Side-Chain Edits in a Minibinder for an SCP2 Domain

A lone threonine sat among the methionines and phenylalanine of a helical patch on the target, an SCP2 domain-containing protein from Alphaproteobacteria. A 94-residue minibinder faced this patch with a sheet of strands and a loop. All complexes described here were modeled, and the binding outcomes were predicted from them, not measured.

Target sequence: MVDDILEELRNRSGDLRSLNASVRFLLGQEGEVIRVDGRASPISITREDGDSDCTIRISPENLQKLINGKLNPMLAFTMGKLKVEGSMGVAMKLAQLLDD

Starting binder: MYYTHDDDGNPIGLSPVKTYGDYNYYVVLIKLEDYLKVSVFAMDKNNNFVGVYLAIVDLSDGEYDIDLSELESKLPKEIIDFTRDTIIEFLEEN

Structure prediction before any mutation:
Amino acid sequence: MVDDILEELRNRSGDLRSLNASVRFLLGQEGEVIRVDGRASPISITREDGDSDCTIRISPENLQKLINGKLNPMLAFTMGKLKVEGSMGVAMKLAQLLDD
Amino acid sequence: MYYTHDDDGNPIGLSPVKTYGDYNYYVVLIKLEDYLKVSVFAMDKNNNFVGVYLAIVDLSDGEYDIDLSELESKLPKEIIDFTRDTIIEFLEEN
């Protein structure tokens, strides 16, 4: 599941070029991490944890829905399905780029 | 306005887009027992999120005493007025 999401994010790396920030996803209760560094060239998307401008807490299932356009980012945040620590603007920008 | 519910059954509303100045705004509301959570999302013309503005509205004191002072310093008056109107519509339906 997490490896499939990592591959999907890497396939979407062209869509993420405008991020210009770093985001870590905390996926579910098992502590799996995906880190996106939009300042790197090419963009870095790895399972290695590190300092980030914000942390997005989201289940793997909800992240897949977001990537597939099946979950509105504004509703996900409001429902508590997507939780943010740090820069809210960066988090929502990333979520919208993925929803694309 | 689009209406749905969270996993606990609390009503949620999503406003239509309100364009003002250089930004497109959306209001998202969730109604809890004694208060309303208000989220105002601002997007640029390319649909990138540029801001999220949050407020809590206490519902225990009155049906039309909607205090948006947390937002008034951060958003244009047109958007504050739109947010208030959106809240009134939402509360009349929920």
């Amino acid at each position: 599941m997490v490896d499939d999401i990592l591959e999907e994010l890497r396939n979407r790396s062209g869509d993420l070029r405008s991020l210009n920030a770093s985001v870590r996803f905390l996926l579910g209760q098992e502590g799996e991490v995906i880190r996106v560094d939009g300042r790197a060239s090419p963009i870095s998307i790895t399972r290695e944890d590190g300092d980030s401008d914000c942390t997005i807490r989201i289940s793997p299932e909800n992240l897949q829905k977001l990537i597939n356009g099946k979950l509105n980012p504004m509703l996900a945040f409001t429902m508590g399905k997507l939780k943010v620590e740090g820069s809210m603007g960066v988090a929502m920008k990333l979520a919208q780029l993925l929803d694309d | 306005m689009y209406y749905t519910h969270d996993d606990d059954g609390n009503p949620i509303g999503l406003s239509p887009v309100k364009t003002y100045g250089d930004y497109n705004y959306y209001v998202v509301l969730i109604k809890l027992e004694d208060y309303l959570k208000v989220s105002v999302f601002a997007m640029d013309k390319n649909n990138n999120f540029v801001g999220v503005y949050l407020a809590i509205v206490d519902l225990s004191d009155g049906e039309y005493d909607i205090d948006l002072s947390e937002l008034e310093s951060k958003l244009p008056k047109e958007i504050i007025d739109f947010t208030r109107d959106t809240i009134i519509e939402f509360l009349e339906e929920n």

The threonine was target T78, flanked by F77 and M79, with M74 about a helical turn away. Each step made one edit to the parent sequence, meaning the best binder up to that point.

Step 1 made F49W in a binder loop, where phenylalanine touched target M74, M92 and Q96. The edit was predicted to be deleterious. The tryptophan could not be placed reliably, so poor accommodation of its larger ring was only a possible explanation.

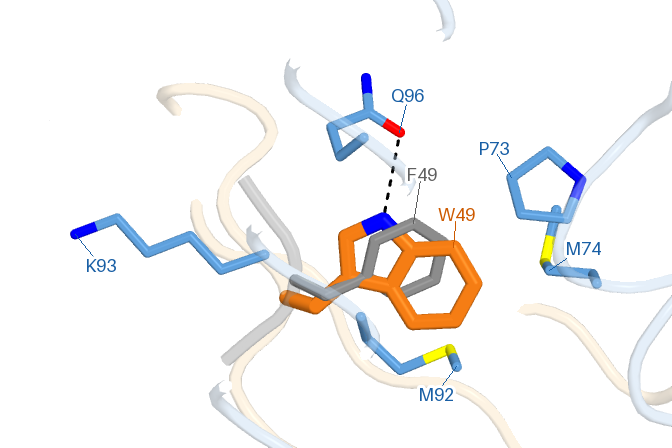
F49W near target M74, M92 and Q96, with the old side chain gray, the new one orange and target residues blue. In every panel, a dashed line is a polar contact in that particular model; the text counts only contacts that most of the models share.

Step 2, V28A, shortened a valine on binder strand 4 that rested against target T78. The variant was more likely to bind, by the model, and became the parent sequence. Alanine still touched T78, suggesting that a methyl group sufficed and let the threonine settle closer to the sheet.

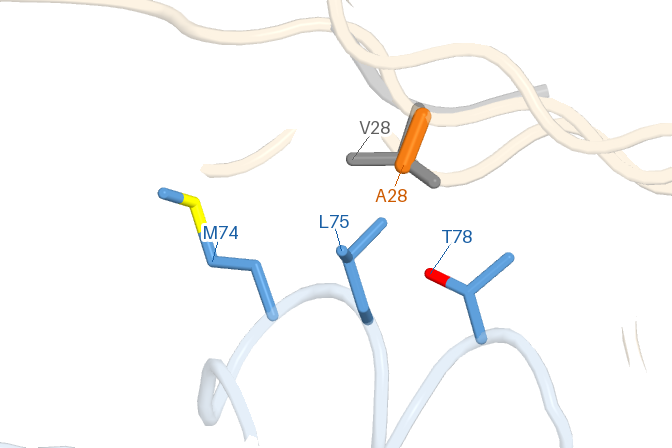
V28A beside target M74, L75 and T78.

Step 3 introduced M43F on strand 5, where the binder's methionine only grazed target Q96. This was predicted to be beneficial and was carried forward. The ring lay against target M74 and Q96, probably offering a firmer nonpolar surface. Binder I12 and I30 gained contacts with target L75 and M79, respectively, and binder S39 formed a hydrogen bond to T78, while binder V52 and L54 parted from target M88 and F77.

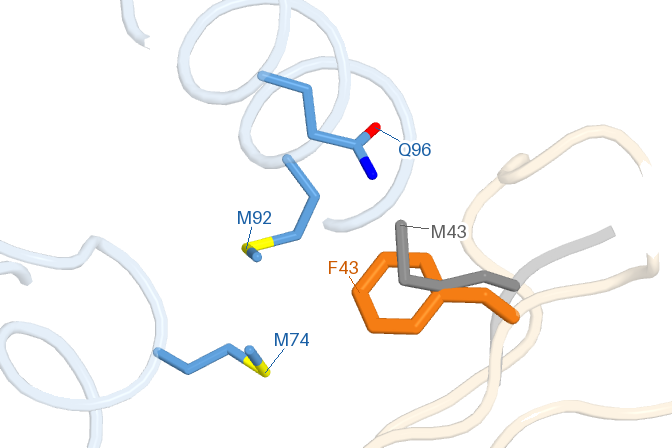
M43F with target M74, M92 and Q96.

In step 4, I30L replaced a strand 4 isoleucine that touched target T78 and M79. The edit was predicted to be neutral and was not kept. Leucine only brushed the same residues, so some looseness here appeared tolerable.

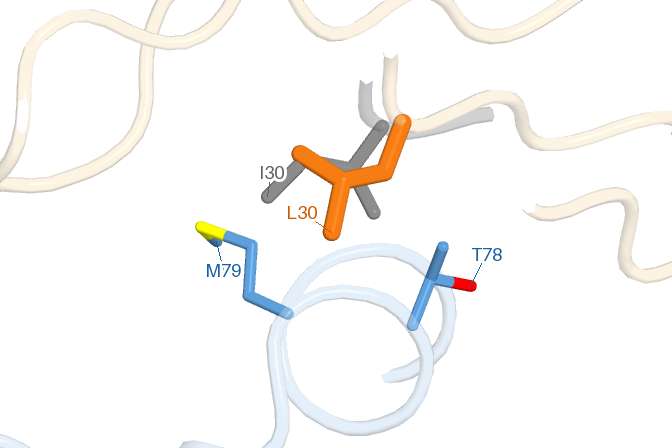
I30L next to target T78 and M79.

Step 5, F41Y, added a hydroxyl to the strand 5 ring nestled among target M74, F77 and M92. By the model, this variant was less likely to bind. Tyrosine formed hydrogen bonds to T78 and the M74 backbone but lost M92, and the contacts recently gained by binder I12, I30 and S39 disappeared. Satisfying the hydroxyl may have disturbed the surrounding fit.

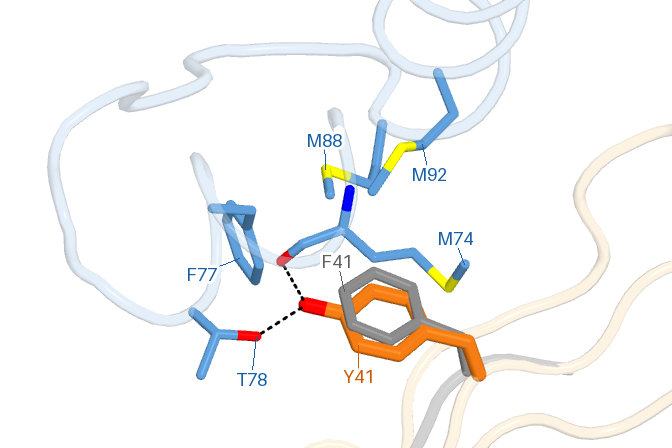
F41Y among target M74, F77, T78 and M92.

Step 6 made L14Q on strand 2, where leucine lay against target M74 and L75. The change was predicted to be deleterious. Glutamine kept L75 and formed a hydrogen bond to target N72, which apparently did not repay the loss of nonpolar contact with M74.

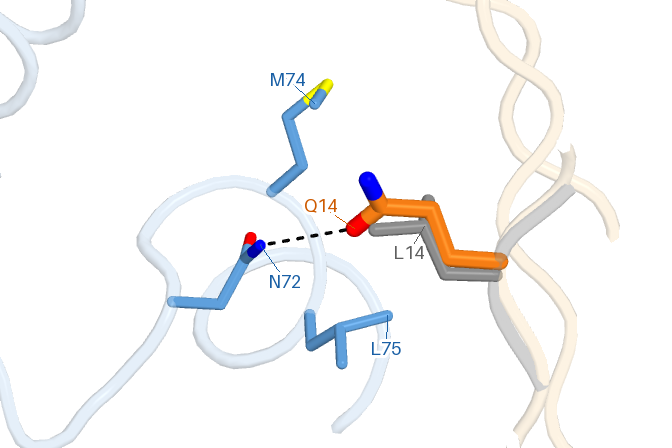
L14Q near target N72, M74 and L75.

Step 7, A28L, enlarged the strand 4 alanine facing target T78. The variant was far less likely to bind, by the model, and yielded no dependable bound arrangement. With alanine ahead of both valine and leucine, the simplest inference was that T78 left room for very little side chain.

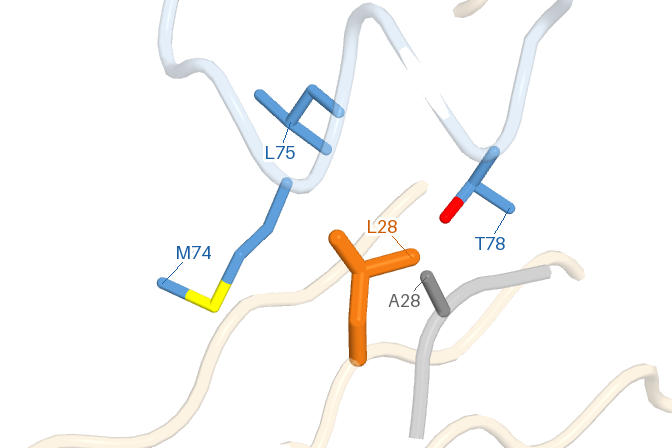
A28L opposite target M74, L75 and T78.

Step 8 tried F49H at the binder's loop phenylalanine, which now lay across target M88, G89 and M92. The edit was predicted to be deleterious. Histidine retained only M92, and binder V52 lost a contact it had acquired with target F77. A smaller, more polar ring probably covered this nonpolar surface less well.

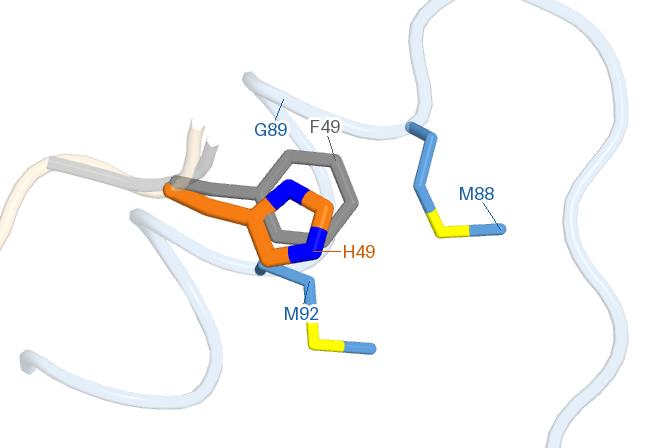
F49H with target M88, G89 and M92.

Step 9, F49M, exchanged the same ring over target M88, G89 and M92 for a flexible nonpolar chain. The model made this variant less likely to bind. Methionine reached only M92, and binder I12, I30 and S39 lost their step 3 gains. Hydrophobicity alone seemed insufficient here.

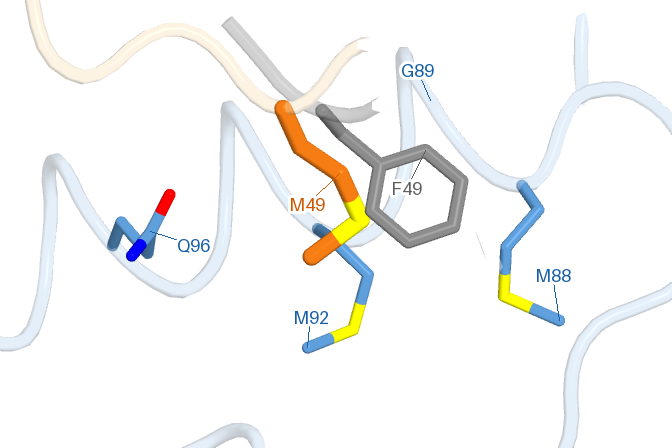
F49M near target M88, G89, M92 and Q96.

In step 10, Y26K replaced a strand 4 tyrosine that leaned on target M74. The effect was predicted to be neutral, and the parent sequence stood. Lysine also touched M74, perhaps substituting its methylene groups for the ring. Binder K37 gained a hydrogen bond to the target T78 backbone, while binder F43 lost target Q96.

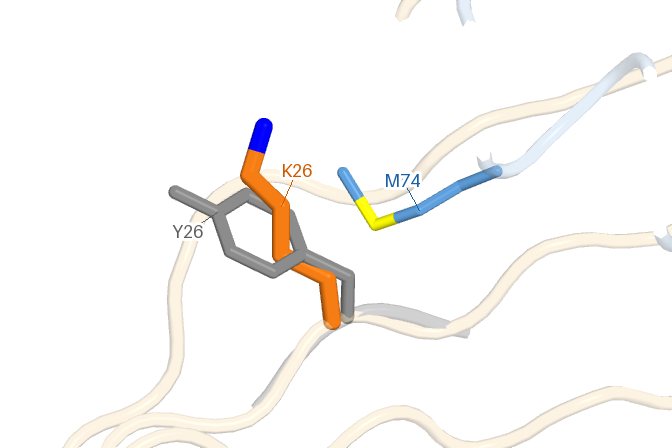
Y26K beside target M74.

Step 11, V17A, trimmed a binder loop residue that had no persistent contact with the target. It was predicted to be neutral and was not retained. Alanine made no lasting contact either, consistent with a position outside the interface.

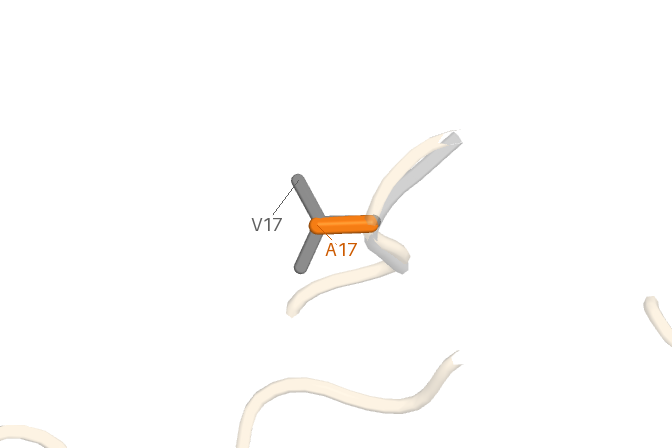
V17A, with no target residue near enough to show.

Step 12 made F49L, again replacing the loop ring that spanned target M88, G89 and M92. This variant was less likely to bind, by the model. Leucine held both methionines but missed G89. Binder N48 gained a hydrogen bond to target K93, while binder I12 lost L75 and binder S39 lost its bond to T78. Glycine leaves a helix backbone exposed, and a flat phenyl ring plausibly covered that spot best.

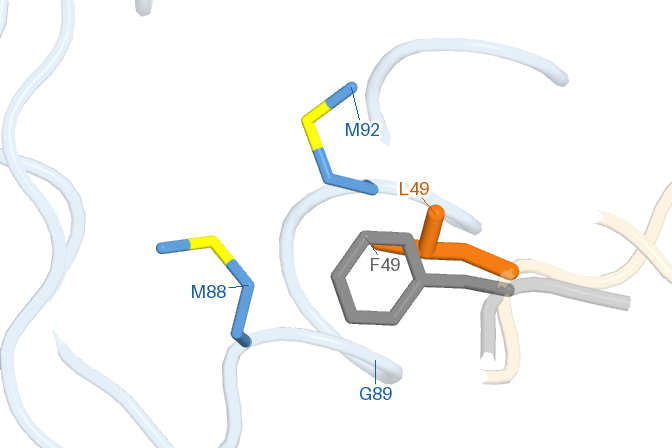
F49L over target M88, G89 and M92.

Step 13, S39R, replaced the strand 5 serine that touched target T78 and formed a hydrogen bond with it. The edit was predicted to be deleterious. Arginine contacted target F77 and T78 without that bond, and binder I12 lost target L75. The long, charged chain was probably a poor substitute for a well-placed hydroxyl.

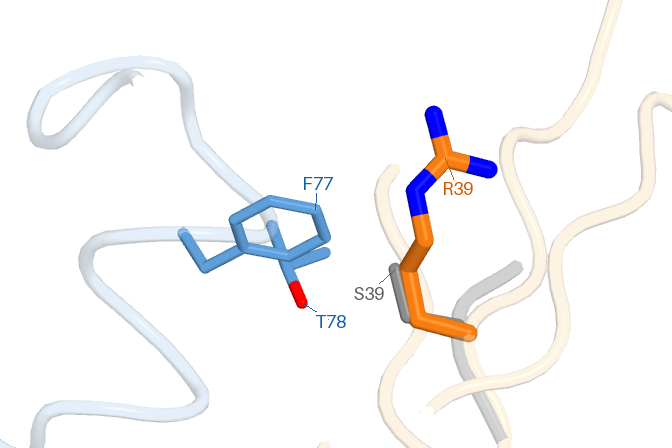
S39R beside target F77 and T78.

Step 14 introduced D7W in a binder loop, where aspartate formed a salt bridge with target K81. Binding became less likely, by the model. Tryptophan lay against target K65 instead, and binder D6 lost target M79, although binder K37 bonded to the T78 backbone. Giving up the charge pair was a likely cost.

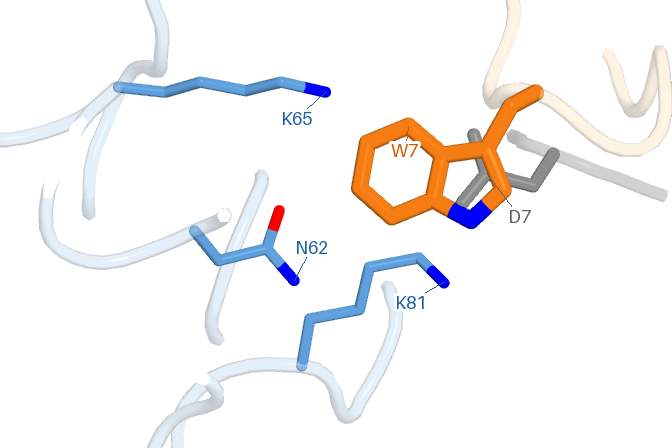
D7W with target N62, K65 and K81.

Step 15, S39M, put an uncharged chain in place of the binder serine bonded to target T78. It was predicted to be deleterious. Like arginine, methionine touched F77 and T78 without the hydrogen bond, and binder I12 and I30 lost target L75 and M79. Together the two edits implicated bulk or the missing bond more than charge.

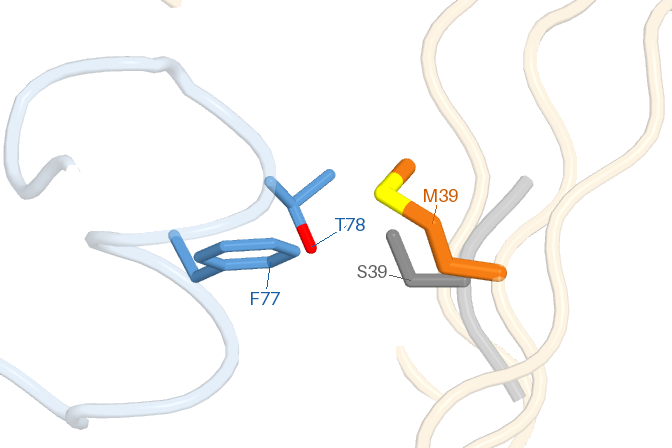
S39M next to target F77 and T78.

In step 16, V52A shortened a strand 6 valine in contact with target F77. The variant was far less likely to bind, by the model. Alanine had no consistent target contact. It may have left a gap or weakened the sheet, since valine favors strands more than alanine does.

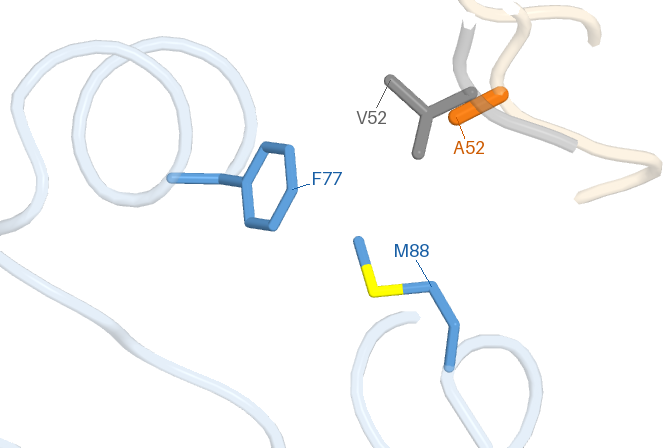
V52A near target F77 and M88.

Step 17, I30F, placed a ring on strand 4 where isoleucine met target T78 and M79. The edit was predicted to be beneficial and entered the parent sequence. Phenylalanine rested on M79, binder D6 left that residue, and binder K37 bonded to the T78 backbone. That bond had also appeared with Y26K and D7W, so the pairing of an aromatic ring with methionine seemed the better explanation.

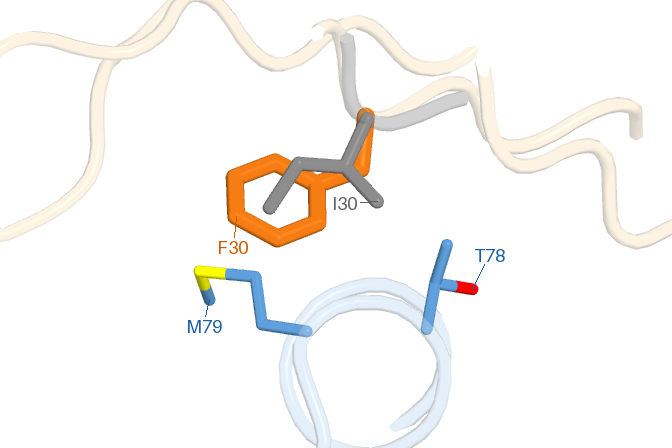
I30F against target T78 and M79.

Step 18 made I12A on strand 2, where isoleucine touched target L75 and M79. This variant was more likely to bind, by the model, and became the parent sequence. Alanine kept only M79, and binder V52 lost target F77. The contacts did not explain the gain, though reduced crowding was possible. The result also suggested that V52 mattered for more than touching F77.

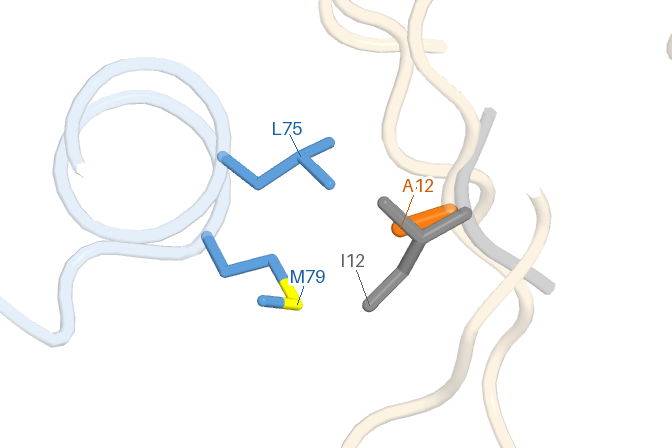
I12A beside target L75 and M79.

Step 19, F43R, replaced the strand 5 ring lying on target M74. The edit was predicted to be deleterious. Arginine merely skimmed target Q96, while binder F49 moved from target M88 and G89 to M74 and Q96. Removing one ring apparently drew its neighbor out of position.

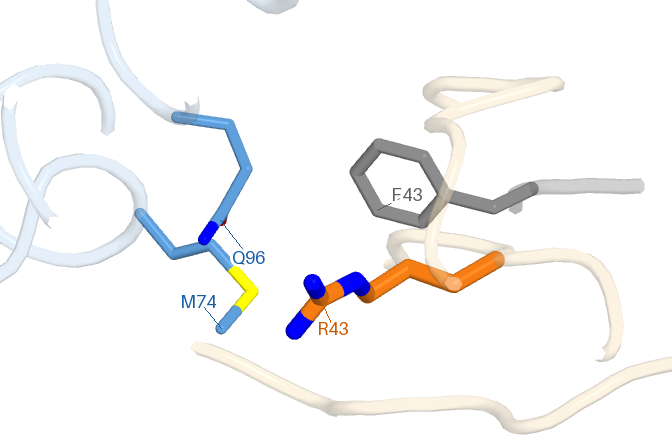
F43R near target M74 and Q96.

The best design overall was the parent sequence from step 18, carrying I12A+V28A+I30F+M43F. By the model, it was far more likely to bind than the starting binder, and its interface was predicted with confidence.

Final binder: MYYTHDDDGNPAGLSPVKTYGDYNYYVALFKLEDYLKVSVFAFDKNNNFVGVYLAIVDLSDGEYDIDLSELESKLPKEIIDFTRDTIIEFLEEN

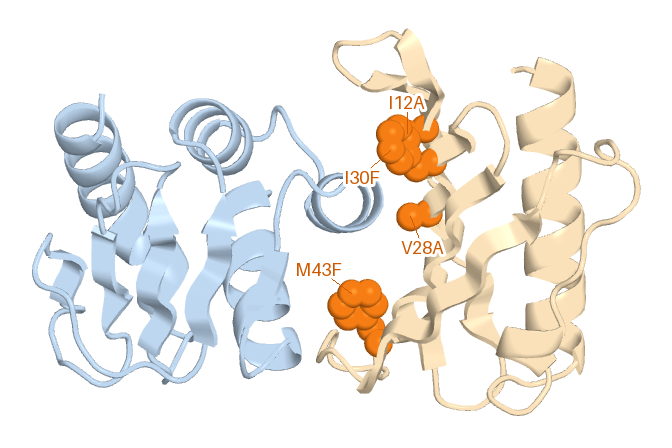
The whole final complex, with the target pale blue, the binder pale orange and the side chains changed by I12A+V28A+I30F+M43F as orange spheres.

Against this target, the predictions favored phenyl rings over the methionine-rich surface. Binder F41 met target M74, F77 and M92, binder F43 covered M74, and binder F49 spanned M88, G89 and M92. Binder F30 touched both M79 and T78 in the final complex. Nonpolar contacts from binder Y2, L14 and Y26 completed the cover of target M74 and L75, although position 26 also accepted lysine.

Around target T78 and M79, the predictions favored alanine at binder positions 12 and 28 and a small hydrogen-bonding serine at 39, with binder K37 reaching the T78 backbone. They also favored keeping valine at 52 and an aspartate at 7 to pair with target K81. The changes to avoid, by the model, were bulk at 28 or 39, a shorter side chain at 52, more polar residues at 14, 41 or 43, and any of the tested substitutes for phenylalanine at 49.